# Designing an antibody Fv against the sulfur relay protein TusB/DsrH

The target is TusB/DsrH from Aneurinibacillus migulanus: MEKALFILSKQKDQIADDIIAETGNGTVVLVQDAVYRQNEWSLPVYAEKDDVEARGIRSRYELVEIEEILDLIELHSHVIVL

The starting heavy and light chains, each numbered sequentially: VH: QVQLVQSGAEVKKPGSSVKVSCKASGGAFILYGFSWVRQAPGQGLEWMGWILLLNDSTNYAQKFQGRVIITADESSNTAYMELNSLKSEDTAVYYCAKSRVSKSSDSNILLPEYIDIWGQGTMVTVSS VL: DIVLTQTPLSLPVSLGDQASISCRSSQSLLLSNGDTSLHWYLQKPGQSPKLLIYKASNRFSGVPDRFSGSGSGTDFTLKISRVEAEDLGVYFCSQTSESGRITFGAGTKLELK

Backbone model:
Amino acid sequence: MEKALFILSKQKDQIADDIIAETGNGTVVLVQDAVYRQNEWSLPVYAEKDDVEARGIRSRYELVEIEEILDLIELHSHVIVL
Amino acid sequence: QVQLVQSGAEVKKPGSSVKVSCKASGGAFILYGFSWVRQAPGQGLEWMGWILLLNDSTNYAQKFQGRVIITADESSNTAYMELNSLKSEDTAVYYCAKSRVSKSSDSNILLPEYIDIWGQGTMVTVSS
Amino acid sequence: DIVLTQTPLSLPVSLGDQASISCRSSQSLLLSNGDTSLHWYLQKPGQSPKLLIYKASNRFSGVPDRFSGSGSGTDFTLKISRVEAEDLGVYFCSQTSESGRITFGAGTKLELK
């Protein structure tokens, strides 16, 4: 089964939310202002560490470094930037 | 700074089953391969199988095929190994171990590389 | 499955000695992607194994430079330039085949004379 990687950069985007909910599989990476999100997806979700620290927030999601995001990009079948 | 923490020691009777857990923290769980490796008292290391999280593929050593089940729960970042029909010779320390995953050069097949991080081990004793 | 043969099985040393451990595989460990899939682990008494050397010659993070790995194809060597007390334990070589199957050598116990 092919798995998609969703890279989100915006705090609010209902279209992105709807696309992820309909897909039902894959991985979500939050960068930039998307790290503020509080969504409760049933998919793996990761927040970029530097973006979280720069904003001074506590992420509900596991933190990942840029090197891990590059690995996610390499290993997933499709990358969808929203 | 990935860490692997395994469930506690177990004492089992022959013919029963054991399920050992391995909780990962400190990284992107979906990127990992998890191997289970056991070590009988005074013996060497014996690979039992692995699971790759991204595509849910598994590979089992022939010796354990049909007796071992390796699974993972992405919501809890936990891998599991279940060994059925236990015998006294299954008395061993059971390790979970993490590998980086990469693509094969001739396809999109995912394979584990070297093991880089090991759990603390779980002693399973099988005695009557 | 690929068989890894370690020699010696027991290596008595004095502190400060050089030590050399051999691992020979039943077939070439050169993968189609160009990597050599031979790795070295140290298991100290009462501890989990720890990675020392990956892909024949690369030291893992935090491993002292007195450890070095070399070899290609089927013949591999781990060397310790000056043995320290913390180096005592059992050394295992390991491989991951092109099909993803993993095997270990029987181990070499590095111990004081």

All structures and binding effects here are predictions drawn from computer-modelled interfaces, not measurements.

## 1. Heavy L54F

Heavy Leu54, in CDR-H2, rests against target Leu75 and His76, and its backbone hydrogen-bonds to target Lys3. Would L54F be likely to compromise the binder's hold?

Unlikely; the hold is predicted to tighten. Phe54 keeps those contacts and also packs against Lys3, probably because its broad ring reaches the hydrocarbon part of the lysine. This mutant becomes the working design.

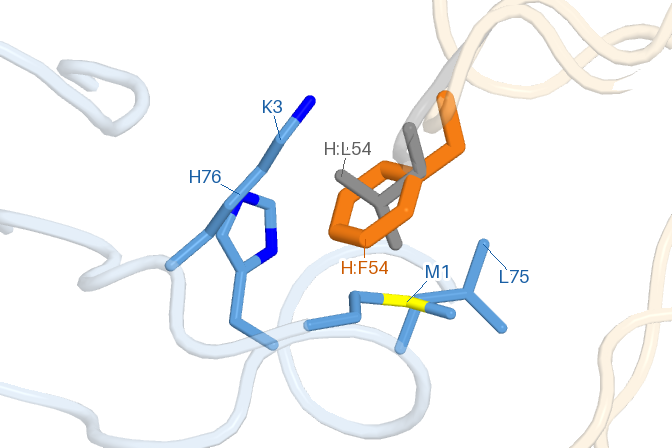
Heavy L54F near target Lys3, Leu75 and His76, with the old side chain gray, the new one orange and target residues blue. Each close-up shows one of several predicted models, with close polar atoms joined by dashes; only those that persist from model to model count as bonds in the text.

## 2. Heavy I30H

Heavy Ile30, in CDR-H1, lies against target Tyr46 and hydrogen-bonds to it through the backbone. How would you characterise the outcome of I30H?

Predicted binding is about unchanged. His30 keeps both interactions, adds hydrogen bonds to target Thr27 and Tyr46, and packs against target Thr27 and Pro44. The cost of taking a polar ring out of water may cancel these gains. The working design keeps Ile30.

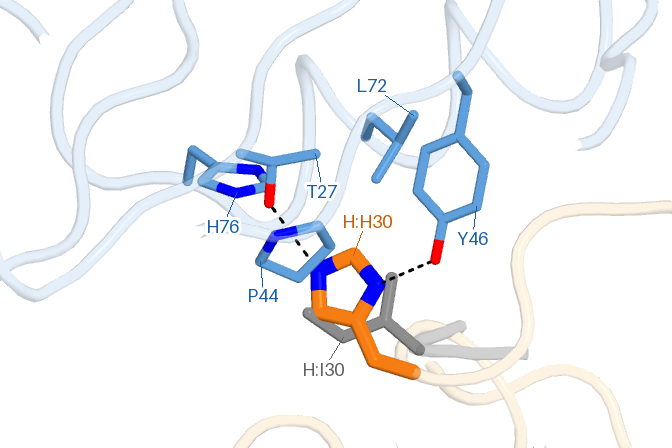
Heavy I30H beside target Thr27, Pro44 and Tyr46.

## 3. Heavy I30L + L31F + N108Q

Heavy Ile30 contacts target Tyr46, while heavy Leu31 sits on the target helix at Glu68, Asp71 and Leu72. Heavy Asn108, in CDR-H3, has no lasting contact. What is the verdict on this trio?

Strongly detrimental, by prediction. The model finds no reliable binding arrangement. Reshaping two adjacent interface side chains may spoil the fit, but no single substitution can be blamed, and none is kept.

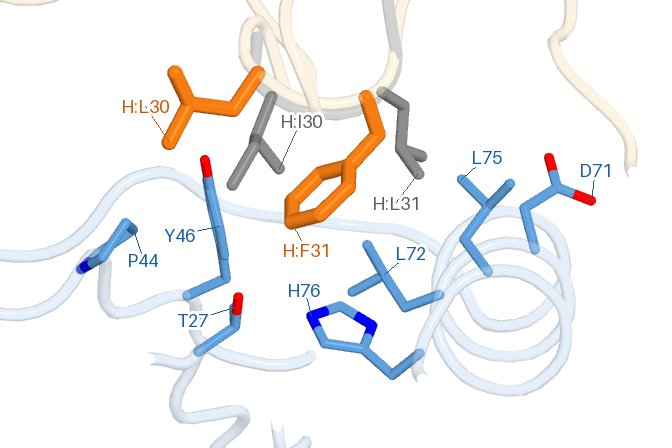
Heavy I30L + L31F near target Tyr46, Asp71, Leu72 and Leu75.

## 4. Heavy G27H + A28V + N108L

In CDR-H1, Gly27 grazes target Glu62, Leu63 and Glu68, while Ala28 packs against target Tyr46 and bonds to Glu68 through its backbone. Heavy Asn108 has no stable partner. Would this set be likely to loosen the hold?

Yes, the modelled hold weakens, and the set is dropped. His27 hydrogen-bonds to target Glu68 and the Leu63 backbone, Val28 touches Tyr46, Val64, Glu68 and Leu72, and Leu108 stays unengaged. However, heavy Ile30 loses its bond and packing with Tyr46 and meets Leu72 instead. The added bulk may displace the loop.

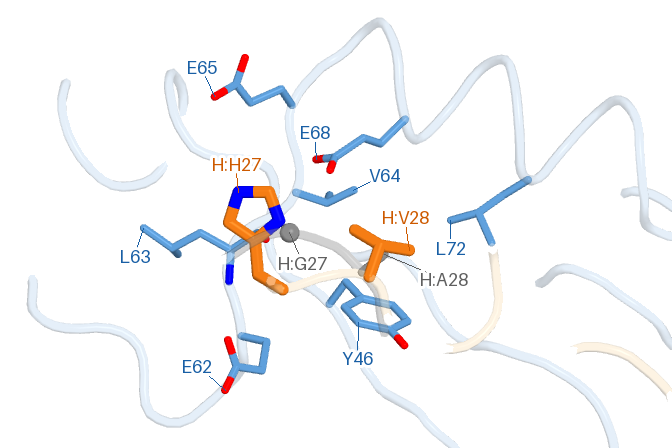
Heavy G27H + A28V near target Tyr46, Leu63, Val64 and Glu68.

## 5. Heavy F54Y

Heavy Phe54 packs against target Lys3, Leu75 and His76, with a backbone bond to Lys3. How does binding respond to the hydroxyl that F54Y adds?

Binding is predicted to be impaired, so Phe54 stays. Tyr54 makes the same contacts, which leaves the loss unexplained. Possibly its hydroxyl gives up water without finding a new partner.

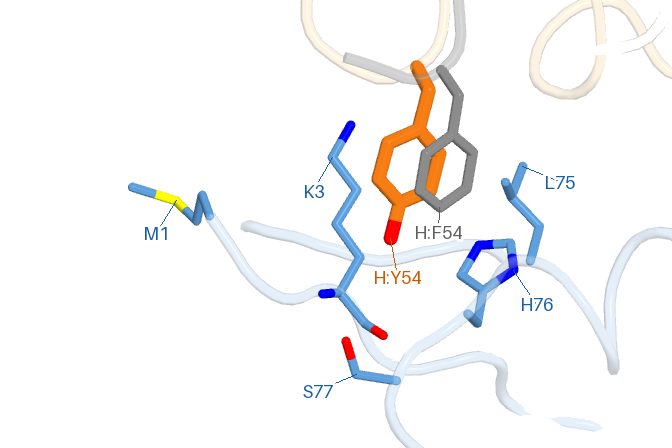
Heavy F54Y beside target Lys3, Leu75 and His76.

## 6. Heavy L31I

Heavy Leu31 leans on target Glu68, Asp71 and Leu72. What is the verdict on its isomer, isoleucine?

Beneficial, in the model. Ile31 trades Asp71 for target Leu75, while heavy Ile30 gains packing with target Thr27 and heavy Tyr32 with target Glu68. Branching closer to the backbone may suit the helix surface and help seat the neighbouring residues. L31I joins the working design.

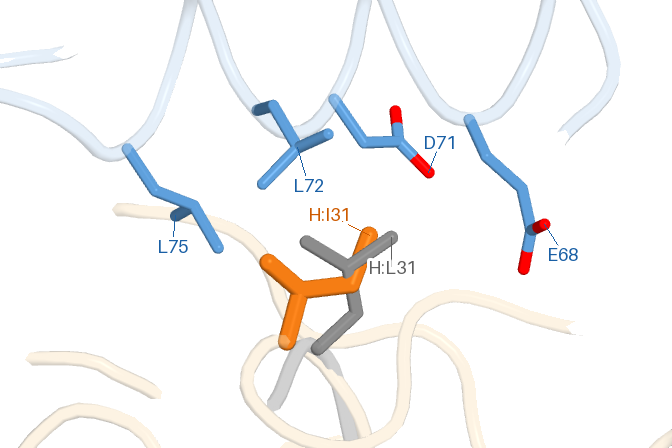
Heavy L31I against target Glu68, Asp71, Leu72 and Leu75.

## 7. Heavy G26L + G27Y + S102T

The backbones of heavy Gly26 and Gly27 now hydrogen-bond to target Glu62 and Leu63, respectively. Heavy Ser102, in CDR-H3, skims target Glu74 and Leu75. Would these substitutions be likely to compromise the hold?

Yes, severely, according to the prediction. Tyr27 packs against target Leu63, Val64 and Glu65, but both backbone bonds disappear. Leu26 only brushes Glu62, and Thr102 only brushes Glu74. The glycines may allow a close approach that bulky residues prevent, though their roles are not separated here. The mutant is set aside.

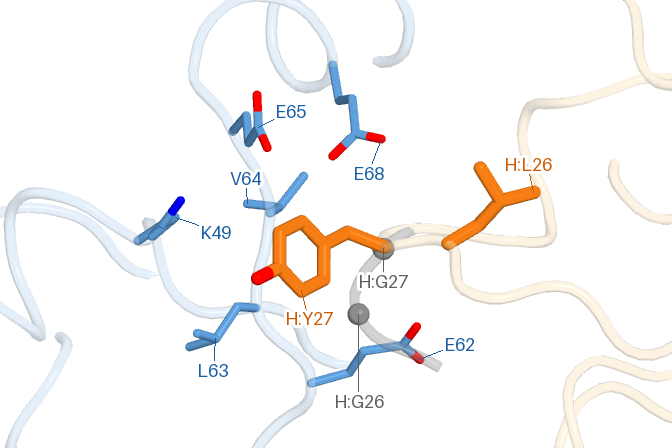
Heavy G26L + G27Y near target Glu62, Leu63, Val64 and Glu65.

## 8. Heavy A28P + I31T + G33A

Heavy Ala28 touches target Tyr46, and heavy Ile31 covers target Glu68, Leu72 and Leu75. Heavy Gly33, also in CDR-H1, has no regular contact. How would you describe the outcome of changing all three?

Computed binding is greatly impaired, and nothing is carried forward. Pro28 adds packing with target Val64, Glu68 and Leu72, and Ala33 remains out of contact. Thr31 and heavy Tyr32 both lose Glu68, and the bond to target Glu62 moves from heavy Gly26 to Gly27. A stiffer backbone at 28 or a smaller, polar residue at 31 could each contribute.

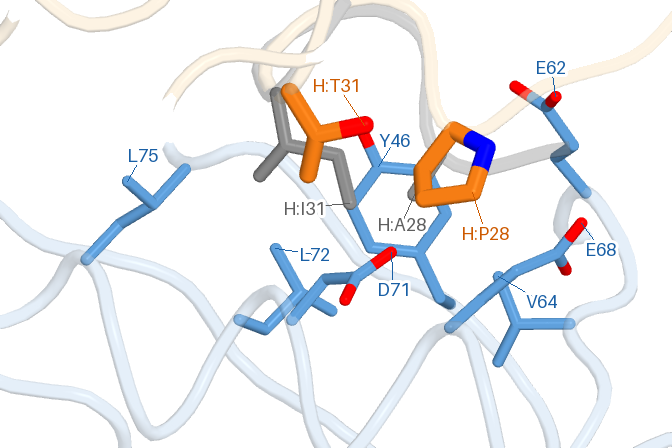
Heavy A28P + I31T near target Tyr46, Val64, Glu68 and Leu72.

## 9. Heavy I30H

With Ile31 beside it, heavy Ile30 packs against target Thr27, Pro44, Tyr46 and Leu72 and keeps its backbone bond to Tyr46. What is the verdict on I30H in this setting?

Roughly neutral, by prediction. His30 hydrogen-bonds to target Thr27 and Tyr46 but gives up Leu72 and the backbone bond. Heavy Ile31 and Tyr32 lose packing with target Glu68, while Ile31 gains Asp71. The gains and losses appear to balance, and Ile30 remains.

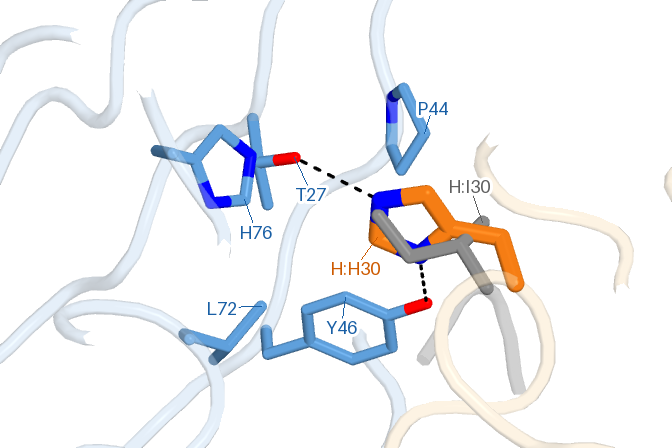
Heavy I30H near target Thr27, Pro44, Tyr46 and Leu72.

## 10. Heavy G27T

Heavy Gly27 forms a backbone-to-backbone hydrogen bond with target Leu63. Would G27T be likely to weaken the hold?

Yes, a weaker hold is predicted. Thr27 bonds to target Glu68 and, through its backbone, to Glu62, but loses Leu63. In this version of the loop, the new bonds apparently do not repay the lost one or the reduced flexibility. The working design retains Gly27.

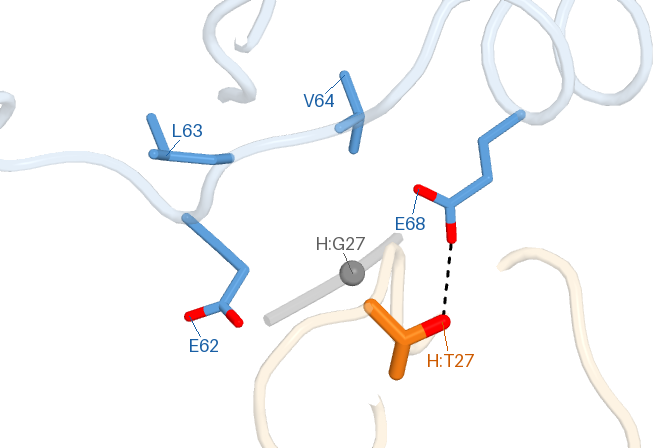
Heavy G27T beside target Glu62, Leu63 and Glu68.

## 11. Heavy G27S + F54Y + L110F

Heavy Gly27 bonds to target Leu63, and heavy Phe54 lies against target Lys3, Leu75 and His76. Heavy Leu110, in CDR-H3, just reaches Leu75. How does binding fare with all three loops altered?

It is predicted to suffer badly, and no trustworthy complex emerges. F54Y was unfavourable alone and may contribute, but the roles of the other two are unknown. All three are discarded.

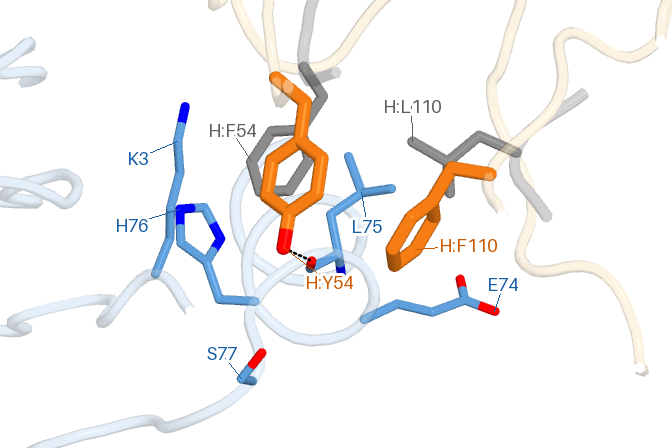
Heavy F54Y + L110F near target Lys3, Glu74, Leu75 and His76.

## 12. Heavy G26S + R100A + S102Y

Heavy Gly26 bonds to target Glu62. In CDR-H3, Arg100 forms salt bridges with target Asp71 and Glu74, while Ser102 lightly touches Glu74 and Leu75. What is the verdict on this combination?

Highly detrimental, in the model, and it is not adopted. Ala100 makes no lasting contact, Ser26 loses the Glu62 bond, and Tyr102 only grazes Leu75. Removing a positive charge from an acidic patch is a plausible cause, although R100A is not tested alone.

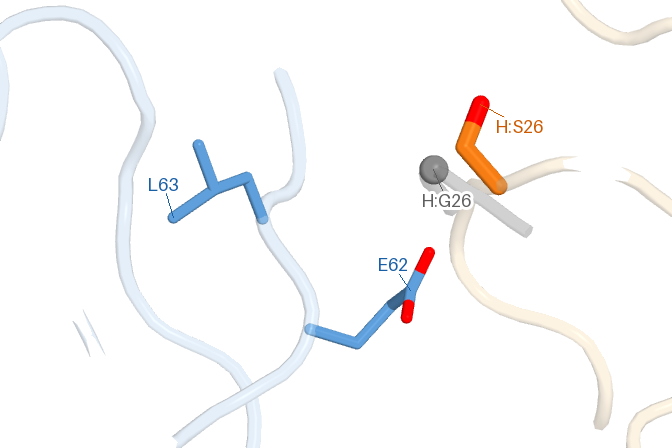
Heavy G26S beside target Glu62 and Leu63.

## 13. Heavy G27Y + I30Y + F54M

Heavy Gly27 bonds to target Leu63, heavy Ile30 nestles among target Thr27, Pro44, Tyr46 and Leu72, and heavy Phe54 meets target Lys3, Leu75 and His76. Would these replacements be likely to compromise the hold?

Yes, a large loss is predicted, with no dependable binding position. Two tyrosines may crowd CDR-H1, and methionine lacks the flat face of phenylalanine, but these effects cannot be separated. The working design is unchanged.

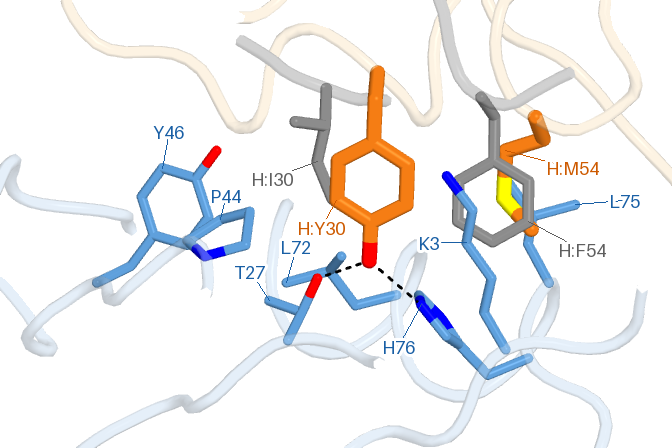
Heavy I30Y + F54M near target Lys3, Thr27, Tyr46 and Leu75.

## 14. Heavy G27T + I30H + G33A

Heavy Gly27 pairs with the backbone of target Leu63, and heavy Ile30 contacts target Thr27, Pro44, Tyr46 and Leu72. Heavy Gly33 has no steady partner. How would you characterise this mutant's binding?

Improved, by prediction, and it becomes the working design. Heavy Thr27 hydrogen-bonds to target Glu68, and His30 to target Thr27 and Tyr46. Heavy Ile31 shifts its packing from target Glu68 to Asp71, and heavy Tyr32 moves its hydrogen bond the same way.

Alone, G27T was unfavourable and I30H neutral, so the benefit seems to depend on context. Ala33 makes no stable contact but might shape the loop; no mutant isolates its effect.

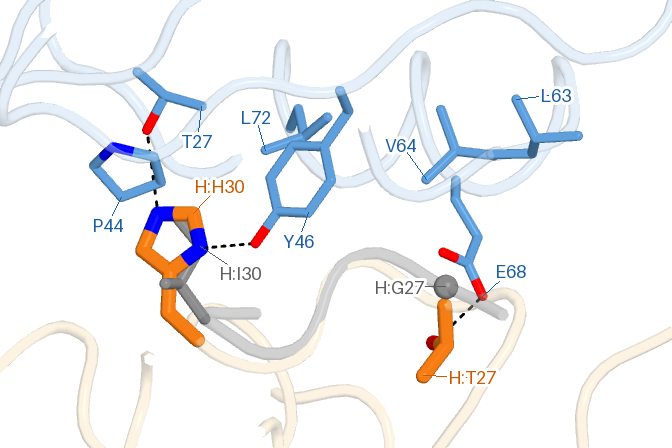
Heavy G27T + I30H near target Thr27, Pro44, Tyr46 and Glu68.

## 15. Heavy I31L

Heavy Ile31 now rests on target Asp71, Leu72 and Leu75. What is the verdict on returning to leucine?

Strongly detrimental, as computed, so Ile31 stays. Leu31 touches the same three residues, and heavy His30 even gains a backbone bond to target Tyr46. The contacts do not explain the drop, but the preference agrees with mutant 6 and may reflect side-chain shape.

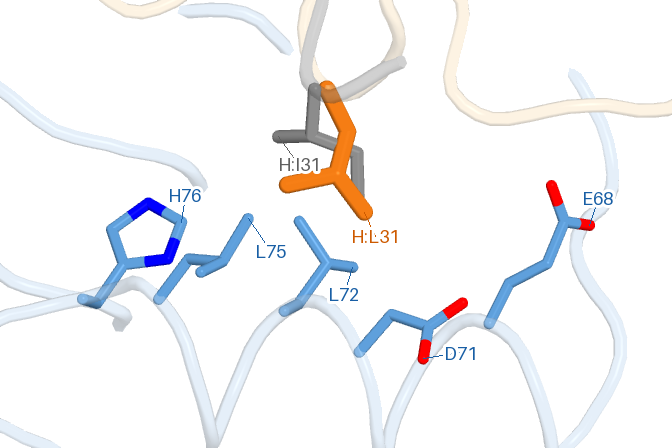
Heavy I31L against target Asp71, Leu72 and Leu75.

## 16. Heavy I31T

Heavy Ile31 presents a nonpolar side chain to target Asp71, Leu72 and Leu75. Would threonine, which also branches next to the backbone, be likely to loosen the hold?

Yes, the predicted loss is large, and the model cannot place the binder with confidence. Branching alone seems insufficient: the two target leucines probably also need isoleucine's size and nonpolar surface. Ile31 is retained.

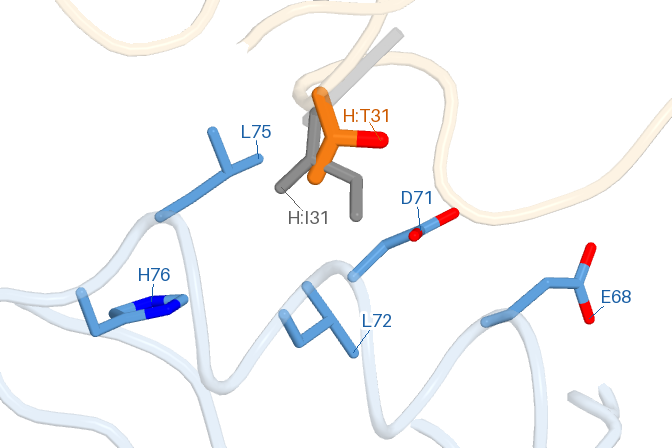
Heavy I31T near target Asp71, Leu72 and Leu75.

## 17. Heavy A28V

Heavy Ala28 fits against target Tyr46 and Leu72, with a backbone bond to Glu68. How does binding respond to the larger valine?

Modelled binding is impaired, and Ala28 stays. Val28 keeps those contacts and adds packing with target Val64 and Glu68. However, heavy Phe29 loses its backbone bond to target Tyr46, and heavy framework Asn77 loses its bond to target Glu62. The extra bulk probably nudges the loop out of place.

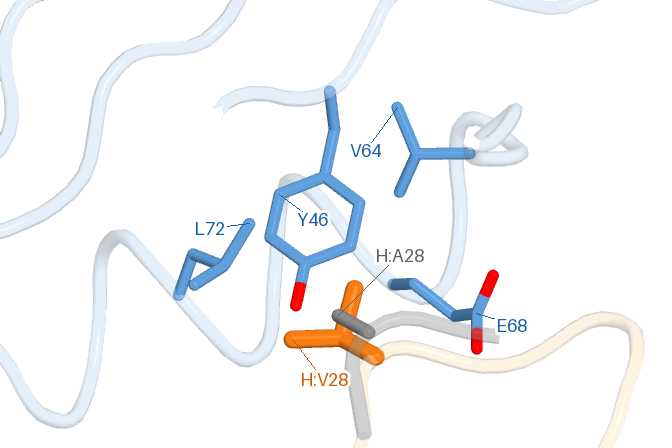
Heavy A28V among target Tyr46, Val64, Glu68 and Leu72.

## 18. Heavy F54S

Heavy Phe54 spans target Lys3, Leu75 and His76 and bonds to Lys3 through its backbone. What is the verdict on F54S?

Very detrimental, by prediction, so Phe54 is kept. Ser54 loses all those contacts and merely grazes target Met1. Heavy Phe29 also loses its bond to target Tyr46, and heavy Arg100 its salt bridge to target Glu74. The large nonpolar ring seems to steady the wider interface.

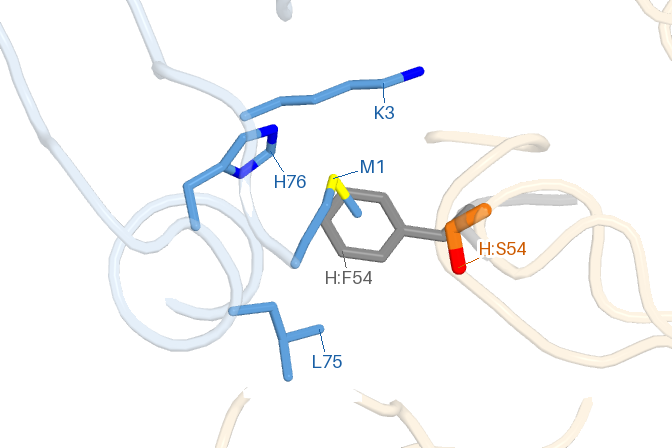
Heavy F54S near target Met1, Lys3, Leu75 and His76.

## The final design and what the target favours

The best design is mutant 14, carrying heavy G27T + I30H + L31I + G33A + L54F with the light chain unchanged. Its interface is modelled with confidence, and it is predicted to bind far better than the start.

Its sequences are: VH: QVQLVQSGAEVKKPGSSVKVSCKASGTAFHIYAFSWVRQAPGQGLEWMGWILLFNDSTNYAQKFQGRVIITADESSNTAYMELNSLKSEDTAVYYCAKSRVSKSSDSNILLPEYIDIWGQGTMVTVSS VL: DIVLTQTPLSLPVSLGDQASISCRSSQSLLLSNGDTSLHWYLQKPGQSPKLLIYKASNRFSGVPDRFSGSGSGTDFTLKISRVEAEDLGVYFCSQTSESGRITFGAGTKLELK

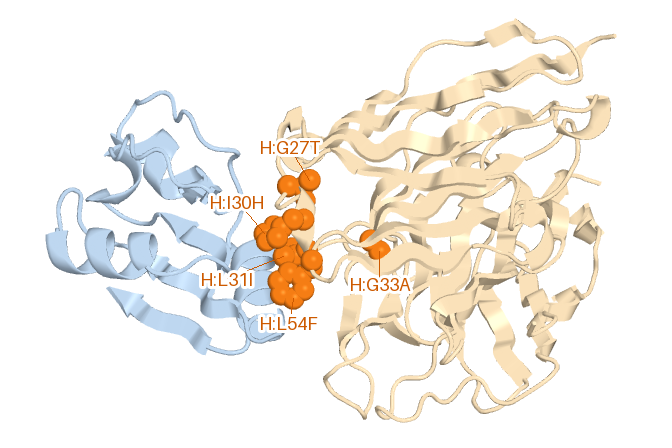
The whole final complex, with the target pale blue, the binder pale orange and side chains that differ from the start shown as orange spheres.

The predictions favour well-fitted nonpolar side chains against the target's Leu72 and Leu75. Heavy position 31 prefers isoleucine to leucine or threonine. Heavy position 54, facing target Lys3, Leu75 and His76, prefers phenylalanine to leucine, tyrosine or serine. Heavy Val101 also packs against Leu75.

Along target Tyr46, the models favour a small alanine at heavy 28, with the backbone bond from heavy Phe29 intact. Heavy 30 accepts isoleucine or histidine, and heavy Thr27 is favoured only in the company of His30 and Ala33. The target's acidic residues find polar partners in the heavy chain: Gly26 and Asn77 for Glu62, Thr27 for Glu68, Tyr32 for Asp71, and Arg100 for both Asp71 and Glu74.

The predictions argue against polar groups at heavy 31 and 54 and extra bulk at 28. Large residues at 26 and 27 and the removal of Arg100 also look risky, though they are tested only in combinations. Added contacts are not enough when they cost the backbone hydrogen bonds that appear to hold CDR-H1 in place.